The target was a gamma-butyrobetaine hydroxylase-like N-terminal domain-containing protein from Pseudomonadota: MAGLTKDTPLPTAITLHQKSRVLEIAFDDGRSFSLPYEYLRVYSPSAEVRGHGPGQEKLQANKRDVAVERVEPVGSYALKPVFSDGHDSGLYSWDYLHELGMNYETWWADYLAKLDAAGLSRDPQPPSAAPSGSGCGSGSCGCKS

The starting design was a 63-residue minibinder: GRLTFRGPFIVRLKNPVDFKFRFRRGVIEVDYSEDARIYVRDGFTVIETKYYTIRQRLVRPPQ

In silico complex, binder last:
């Protein structure tokens, strides 16, 4: 979407809660949402997370403690946060933030299920946990979903 | 105090202090309760407090 439509809910206030790591956002439709920074991070709209086509989405793990270090309101239509893990390529339109809020319970549950199915964790990974040099031995290489 | 912004700006958050901004008629309002230093550096207006720094690029007037 290149801009706002007349039906797009618009924000009235945004509060960055740095201790609880929650973005609180109020909209002019009377709704307000509390969106964990982790939730924003793992559902970032950037190509780094979504990939370049269907089936290229990259499951984001180890993000429990992610914080927001900078924030940039962009024009009259979006917010660009800079996360503590260096991720700065997500442009969150007001309608996407509203969608994130409306779908939080369902999308969060879906994310947790994907982590569990992949054997991954929300917890930070120690840097010394080096992977083995041999990766693909099972014959299920490639992204078929 | 209160700051108002018509164009884009970038906020860097220094400490675990909540940061709030409000939207009104094409401007963004930020309230603050501490001293702020305001200066220009490298083409930006900089508003600096103990808890955050706000940078807004100086916009060339239209021709």
């Amino acid at each position: 979407m290149a801009g706002l439509t007349k039906d797009t809910p618009l924000p009235t206030a945004i509060t960055l809660h740095q201790k609880s790591r929650v973005l609180e956002i109020a909209f002019d439709d009377g709704r307000s949402f509390s969106l964990p920074y982790e939730y924003l991070r793992v559902y970032s709209p950037s190509a780094e997370v979504r990939g370049h086509g269907p089936g290229q989405e990259k499951l984001q793990a180890n993000k429990r403690d992610v914080a927001v270090e900078r924030v940039e309101p962009v024009g009259s239509y979006a917010l660009k946060p800079v996360f503590s893990d260096g991720h700065d390529s997500g442009l969150y339109s007001w309608d996407y933030l509203h969608e994130l809020g409306m779908n939080y319970e369902t999308w969060w549950a879906d994310y947790l299920a994907k982590l569990d199915a992949a054997g991954l964790s929300r917890d930070p990974q120690p840097p010394s946990a080096a992977p083995s040099g041999s990766g693909c031995g099972s014959g299920s290489c490639g992204c078929k979903s | 105090g209160r700051l108002t912004f018509r164009g884009p700006f970038i906020v860097r958050l220094k400490n675990p202090v909540d940061f709030k901004f409000r939207f009104r008629r094409g401007v963004i309002e930020v309230d603050y309760s501490e001293d702020a230093r305001i200066y220009v550096r490298d083409g930006f207006t900089v508003i600096e407090t103990k808890y955050y720094t706000i940078r807004q690029r100086l916009v060339r007037p239209p021709q």

The site lay mainly along two target strands, Thr12 to His17 and Glu69 to Pro73, with Leu79 and the helix residue Trp94 nearby. The binder's second strand made backbone hydrogen bonds to target Glu69 and Val71, and its third strand to target Thr12, Ile14 and Leu16. All structures and binding outcomes here were computed predictions rather than measurements.

## Variant 1: positions 10 and 12

With binder isoleucine 10 to tryptophan and arginine 12 to aspartate, predicted binding rose sharply over the start. Binder Arg12 had placed a positive charge beside target Arg70, whereas Asp12 formed a salt bridge with it. Trp10 kept the old contact with target Glu72 and also reached Arg70. Charge pairing and broader packing may both have helped, but neither was tested alone. This became the best design so far.

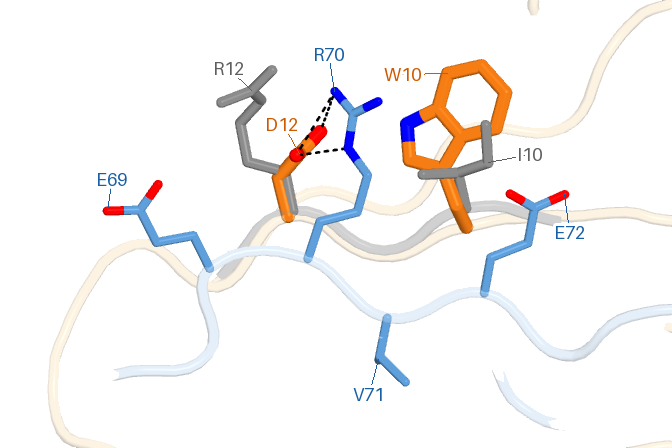
Isoleucine 10 to tryptophan and arginine 12 to aspartate near target Arg70 and Glu72, with old side chains gray, new ones orange and target residues blue. Dashes in these pictures mark polar contacts in a single prediction; the discussion ignores those that don't recur across predictions.

## Variant 2: position 19

Scoring phenylalanine 19 to methionine suggested much poorer binding. The backbone hydrogen bond to target Leu16 survived, but binder Phe21 lost contact with target Leu79. The ring at 19 may have supported neighboring side chains, though the contacts hardly explained so large a drop. Phe19 stayed.

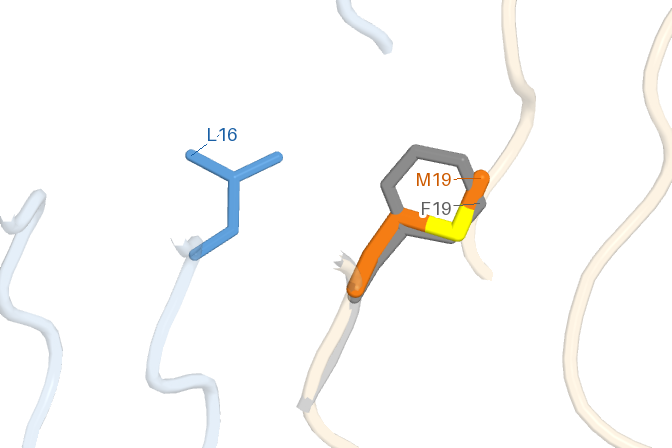
Phenylalanine 19 to methionine beside target Leu16.

## Variant 3: position 11

For valine 11 to tyrosine, the predicted call was far worse. Binder Val11 had rested against target Val71 and hydrogen-bonded to its backbone, while the variant could not be placed reliably on the target. A compact, strand-favoring side chain probably suited this spot better than a bulky ring, and Val11 was retained.

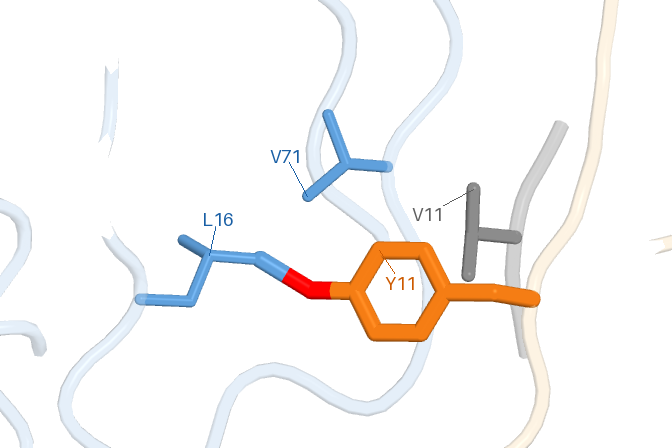
Valine 11 to tyrosine near target Leu16 and Val71.

## Variant 4: position 22

With arginine 22 to isoleucine, predicted binding stayed about level. Both side chains only grazed target Thr12 and Ala13, which may be why removing the charge mattered little. Binder Phe21 again lost target Leu79, this time at no evident cost. The mutation was not carried forward.

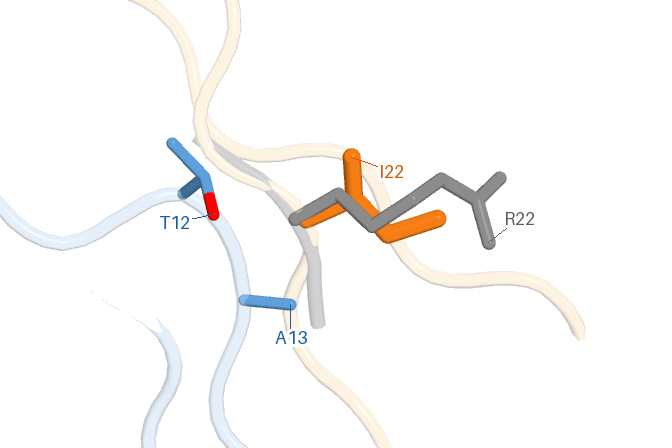
Arginine 22 to isoleucine beside target Thr12 and Ala13.

## Variant 5: positions 12 and 21

Scoring aspartate 12 to glutamate with phenylalanine 21 to isoleucine pointed to much weaker predicted binding. Glu12 preserved the salt bridge to target Arg70. Ile21 kept the backbone bond to target Ile14 but lost the ring's packing against Ile14, Pro73 and Leu79, and binder Leu13 and Lys20 lost packing too. That made position 21 the likelier cause, without proving it. Neither mutation was kept.

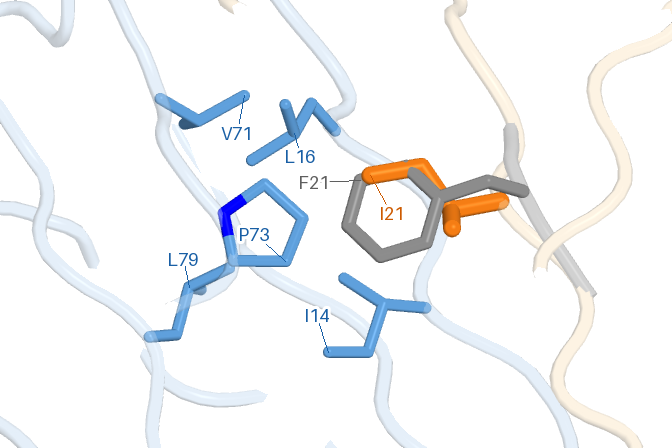
Phenylalanine 21 to isoleucine among target Ile14, Pro73 and Leu79.

## Variant 6: positions 21 and 23

Phenylalanine 21 to glycine with phenylalanine 23 to isoleucine drew a computed call of far worse, and the pair was dropped. Both rings had touched target Ile14, with binder Phe23 also covering target Pro11, Thr12 and Trp94. No trustworthy bound arrangement emerged. Lost nonpolar surface and glycine's flexibility within a strand were both plausible causes.

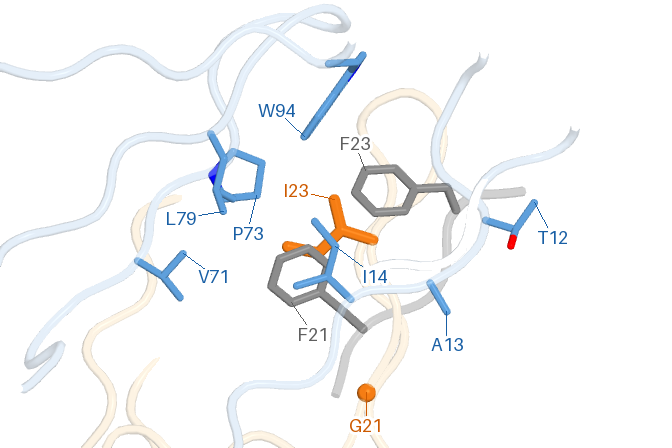
Phenylalanine 21 to glycine and phenylalanine 23 to isoleucine, overlaid on the earlier design's pose, near target Ile14, Pro73 and Trp94.

## Variant 7: position 13

With leucine 13 to phenylalanine, predicted binding went up. Leu13 had touched target Gln18, Val68 and Glu69. The ring gave up Val68 but reached Leu16 and Val71, keeping the backbone bond to Glu69. Bridging nonpolar residues on both target strands probably outweighed the contacts lost elsewhere, with target Thr15 and Leu79. Phe13 joined Trp10 and Asp12 in the best design so far.

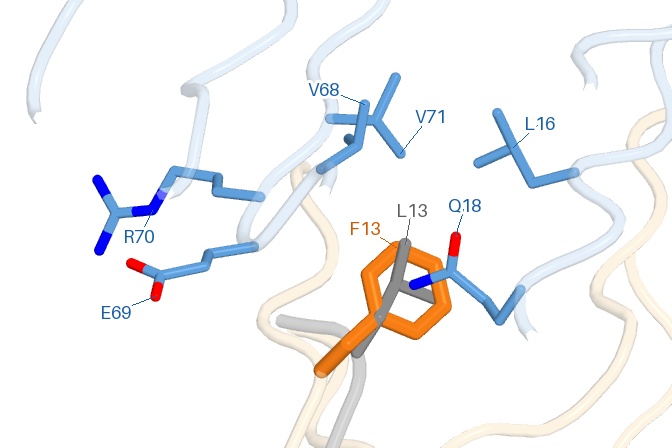
Leucine 13 to phenylalanine among target Leu16, Gln18, Glu69 and Val71.

## Variant 8: positions 18 and 23

Modelling aspartate 18 to serine with phenylalanine 23 to asparagine suggested far poorer binding. Binder Asp18 had hydrogen-bonded to target His17, and Phe23 had covered target Pro11 through Ile14 plus Trp94. The variant's placement was uncertain, so the effects of the smaller side chains could not be traced or separated. Both were discarded.

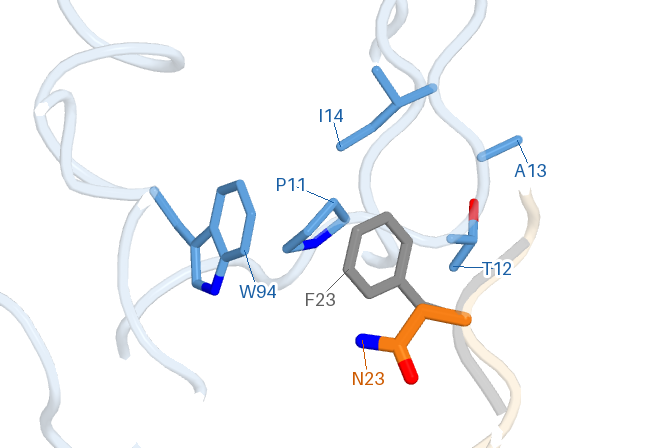
Phenylalanine 23 to asparagine near target Pro11, Ile14 and Trp94.

## Variant 9: positions 9 and 23

For phenylalanine 9 to isoleucine with phenylalanine 23 to histidine, the prediction was far worse. Binder Phe9, in a loop, had leaned on target Pro73, but the variant gave no dependable complex to compare. Histidine, though aromatic, may have been too polar for the patch around target Ile14 and Trp94. Either mutation could have contributed, and neither was kept.

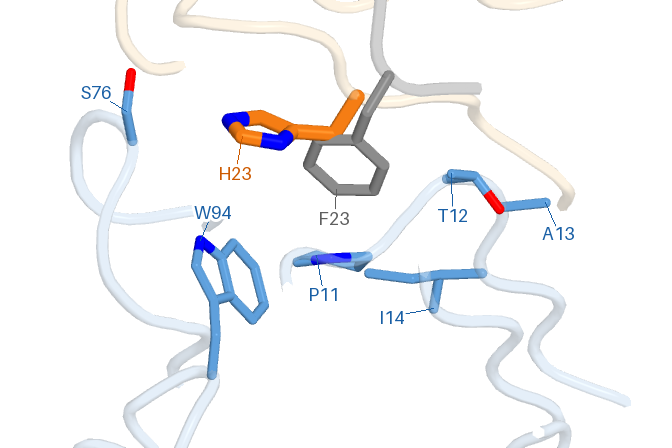
Phenylalanine 23 to histidine near target Ile14, Ser76 and Trp94.

## Variant 10: positions 17 and 23

With valine 17 to lysine and phenylalanine 23 to glutamine, predicted binding fell steeply, and the pair was set aside. The bound geometry was unresolved. Binder Val17 had only brushed target Leu16 and Gln18 from a loop, so suspicion fell more on the loss of the well-packed Phe23.

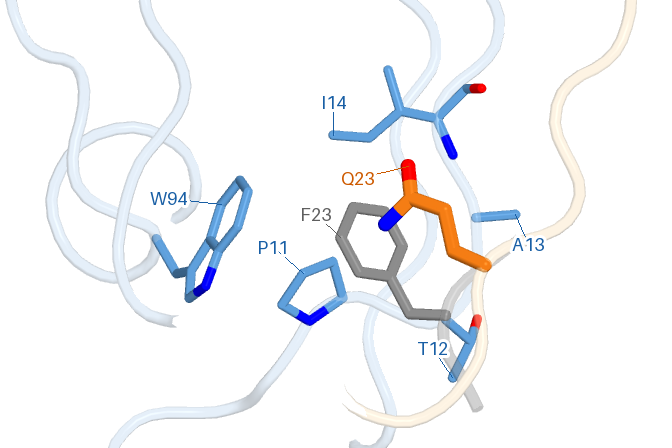
Phenylalanine 23 to glutamine, overlaid on the earlier design's pose, near target Pro11, Ile14 and Trp94.

## Variant 11: position 23

Scoring phenylalanine 23 to glutamine alone suggested much poorer binding in the model. Gln23 still touched target Trp94, but left Pro11 through Ile14, including the backbone bond to Thr12, and hydrogen-bonded to the backbone of target Ser76 instead. The new polar contact apparently could not replace nonpolar packing and strand pairing. Phe23 stayed.

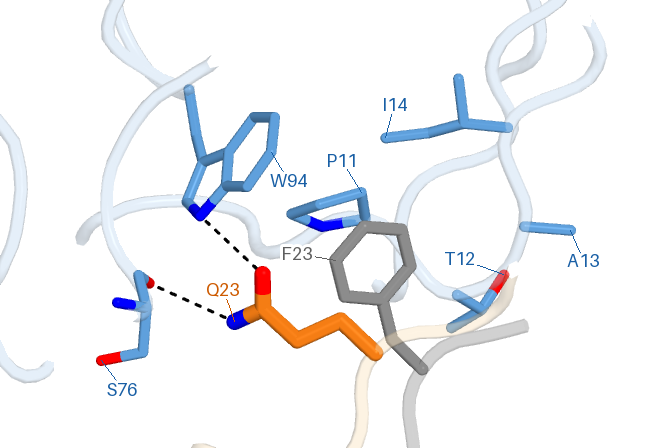
Phenylalanine 23 to glutamine with target Thr12, Ile14, Ser76 and Trp94.

## Variant 12: position 21

For phenylalanine 21 to methionine, the computed call was better. Met21 kept the packing and backbone bond with target Ile14 while giving up Val71 and Pro73. Meanwhile, binder Phe19 gained packing against target Leu16, and binder Lys20 against target Thr15. A flexible, unbranched side chain may have let the whole strand settle more closely. Met21 entered the best design so far.

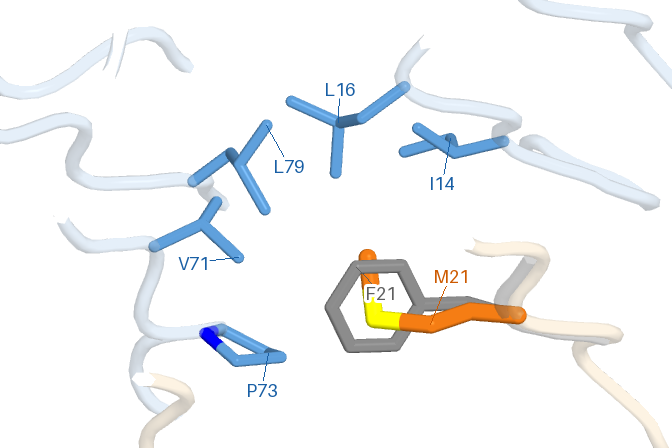
Phenylalanine 21 to methionine among target Ile14, Leu16, Val71 and Pro73.

## Variant 13: positions 18 and 21

With aspartate 18 to isoleucine and methionine 21 to leucine, expected binding dropped a long way. Ile18 had no polar group to maintain the hydrogen bond to target His17. Leu21 held the backbone bond to target Ile14 but no longer packed against it, perhaps because of its branched shape. Either loss could have mattered, and neither mutation went forward.

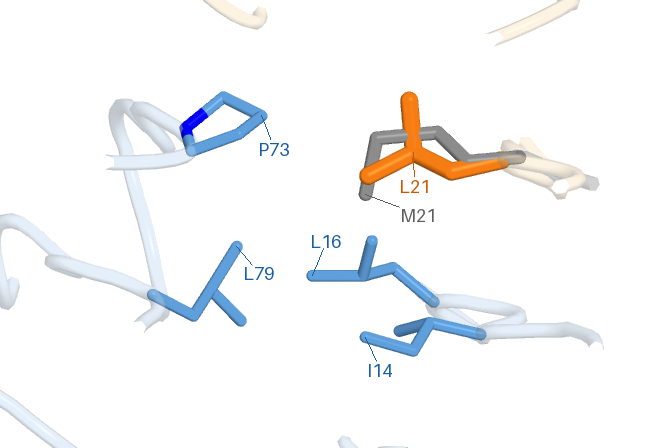
Methionine 21 to leucine near target Ile14, Leu16, Pro73 and Leu79.

## Variant 14: positions 9 and 11

Modelling phenylalanine 9 to isoleucine with valine 11 to arginine suggested far weaker binding. The original residues had sat against target Pro73 and Val71, respectively, and the variant found no convincing placement. A long, charged side chain seemed a poor match for Val71, although losing the ring may also have hurt. Both were rejected.

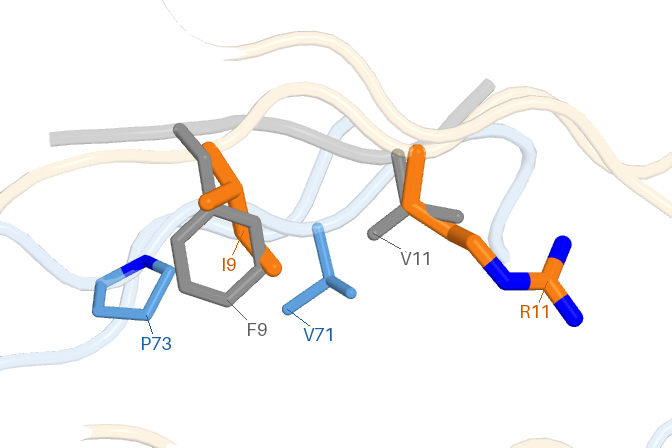
Valine 11 to arginine and phenylalanine 9 to isoleucine beside target Val71 and Pro73.

## Variant 15: position 23

Phenylalanine 23 to proline received a predicted call of far worse and was not kept. Proline lacks a backbone amide hydrogen and fits strands poorly, so it may have disrupted pairing with target Thr12 as well as removing the aromatic contact with Trp94. The modelled complex was too uncertain to confirm this.

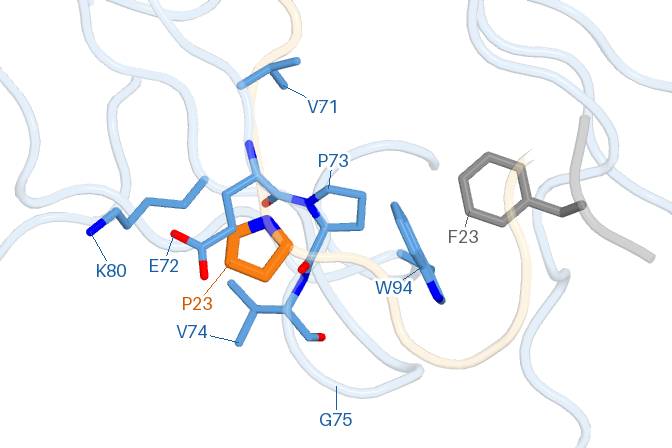
Phenylalanine 23 to proline, overlaid on the earlier design's pose, with target Val71 through Gly75, Lys80 and Trp94.

## Variant 16: position 11

With valine 11 to tyrosine, now alongside Phe13 and Met21, predicted binding went down sharply. Tyr11 retained the packing and backbone bond with target Val71. However, binder Phe13 lost its packing on Val71, binder Phe19 shifted from target Leu16 to Val71, and binder Arg55 came near the like-charged target Arg70. The larger ring seemed to disturb its neighbors, and Val11 stayed.

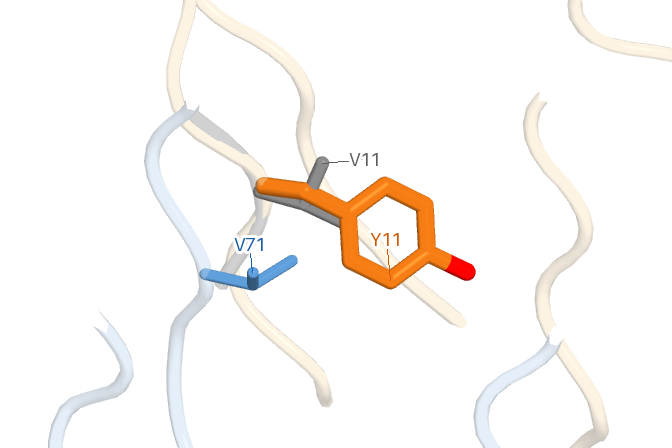
Valine 11 to tyrosine beside target Val71.

## Variant 17: position 9

Scoring phenylalanine 9 to leucine gave poorer predicted binding. Leu9 still touched target Pro73, as binder Met21 now did, while binder Trp10 traded packing on target Arg70 for a hydrogen bond to Glu72. Aromatic rings often stack well on proline, which may explain the preference. Phe9 was retained.

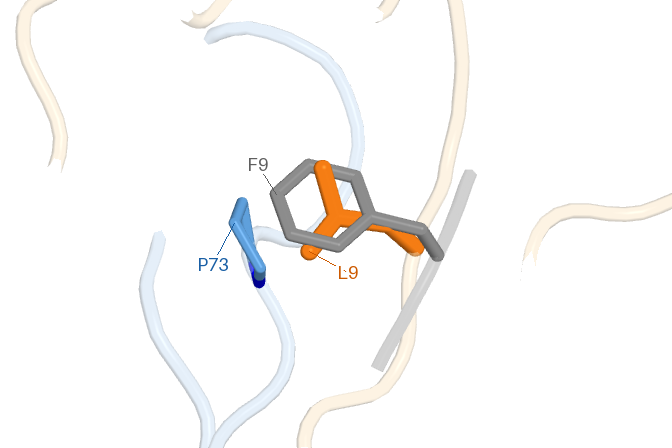
Phenylalanine 9 to leucine beside target Pro73.

## Variant 18: position 23

For phenylalanine 23 to valine, the computed call was worse. Val23 preserved the backbone bond to target Thr12 and packing on Pro11, Thr12 and Ile14, but fell short of Ala13 and Trp94. A small nonpolar residue seemed to do part of the ring's job, consistent with a milder penalty than glutamine or proline. Phe23 remained.

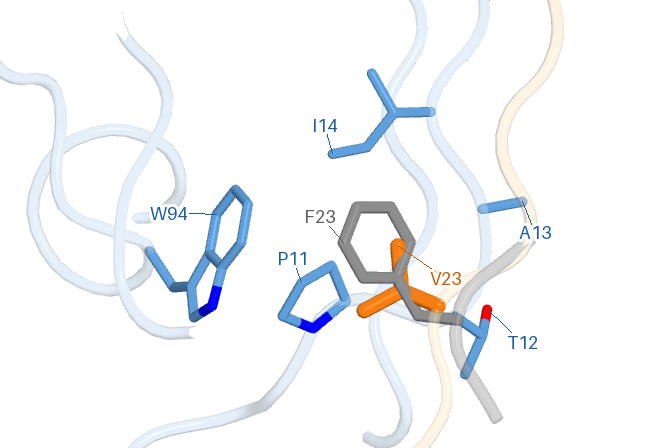
Phenylalanine 23 to valine near target Pro11 through Ile14 and Trp94.

## The best design and what the target favored

The best design overall was variant 12, predicted to bind far better than the start. It carried isoleucine 10 to tryptophan, arginine 12 to aspartate, leucine 13 to phenylalanine and phenylalanine 21 to methionine.

Its sequence was: GRLTFRGPFWVDFKNPVDFKMRFRRGVIEVDYSEDARIYVRDGFTVIETKYYTIRQRLVRPPQ

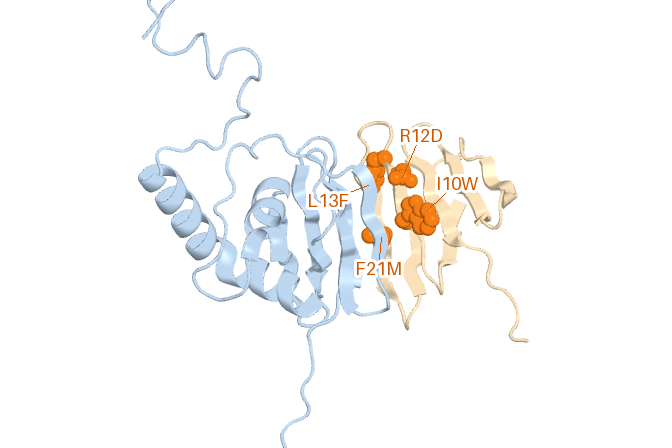
The whole final complex, with the target pale blue, the binder pale orange and side chains that differ from the start as orange spheres.

The predictions favored a binder that paired its backbone with both target strands and fitted nonpolar side chains between them. On the binder's second strand, that meant a compact Val11 against target Val71 and an aromatic Phe13 reaching target Leu16 and Val71. Trp10 and the acidic Asp12 were favored as a pair beside target Arg70, and the preceding loop did best with a ring at position 9 against target Pro73.

On the third strand, the predictions favored Phe19 by target Leu16, a flexible Met21 on target Ile14, and a large nonpolar ring at 23 spanning target Pro11 through Ile14 and Trp94. Binder Asp18 supplied a hydrogen bond to target His17, though its value was never isolated, and position 22 tolerated the one swap tried.

The predictions argued against bulk at binder position 11, against giving up the rings at 9 and 19, and against polar residues, smaller residues or proline at 23. With less certainty, because these came only in paired mutations, they also disfavored a positive charge facing target Arg70 and glycine or branched aliphatic side chains at binder position 21.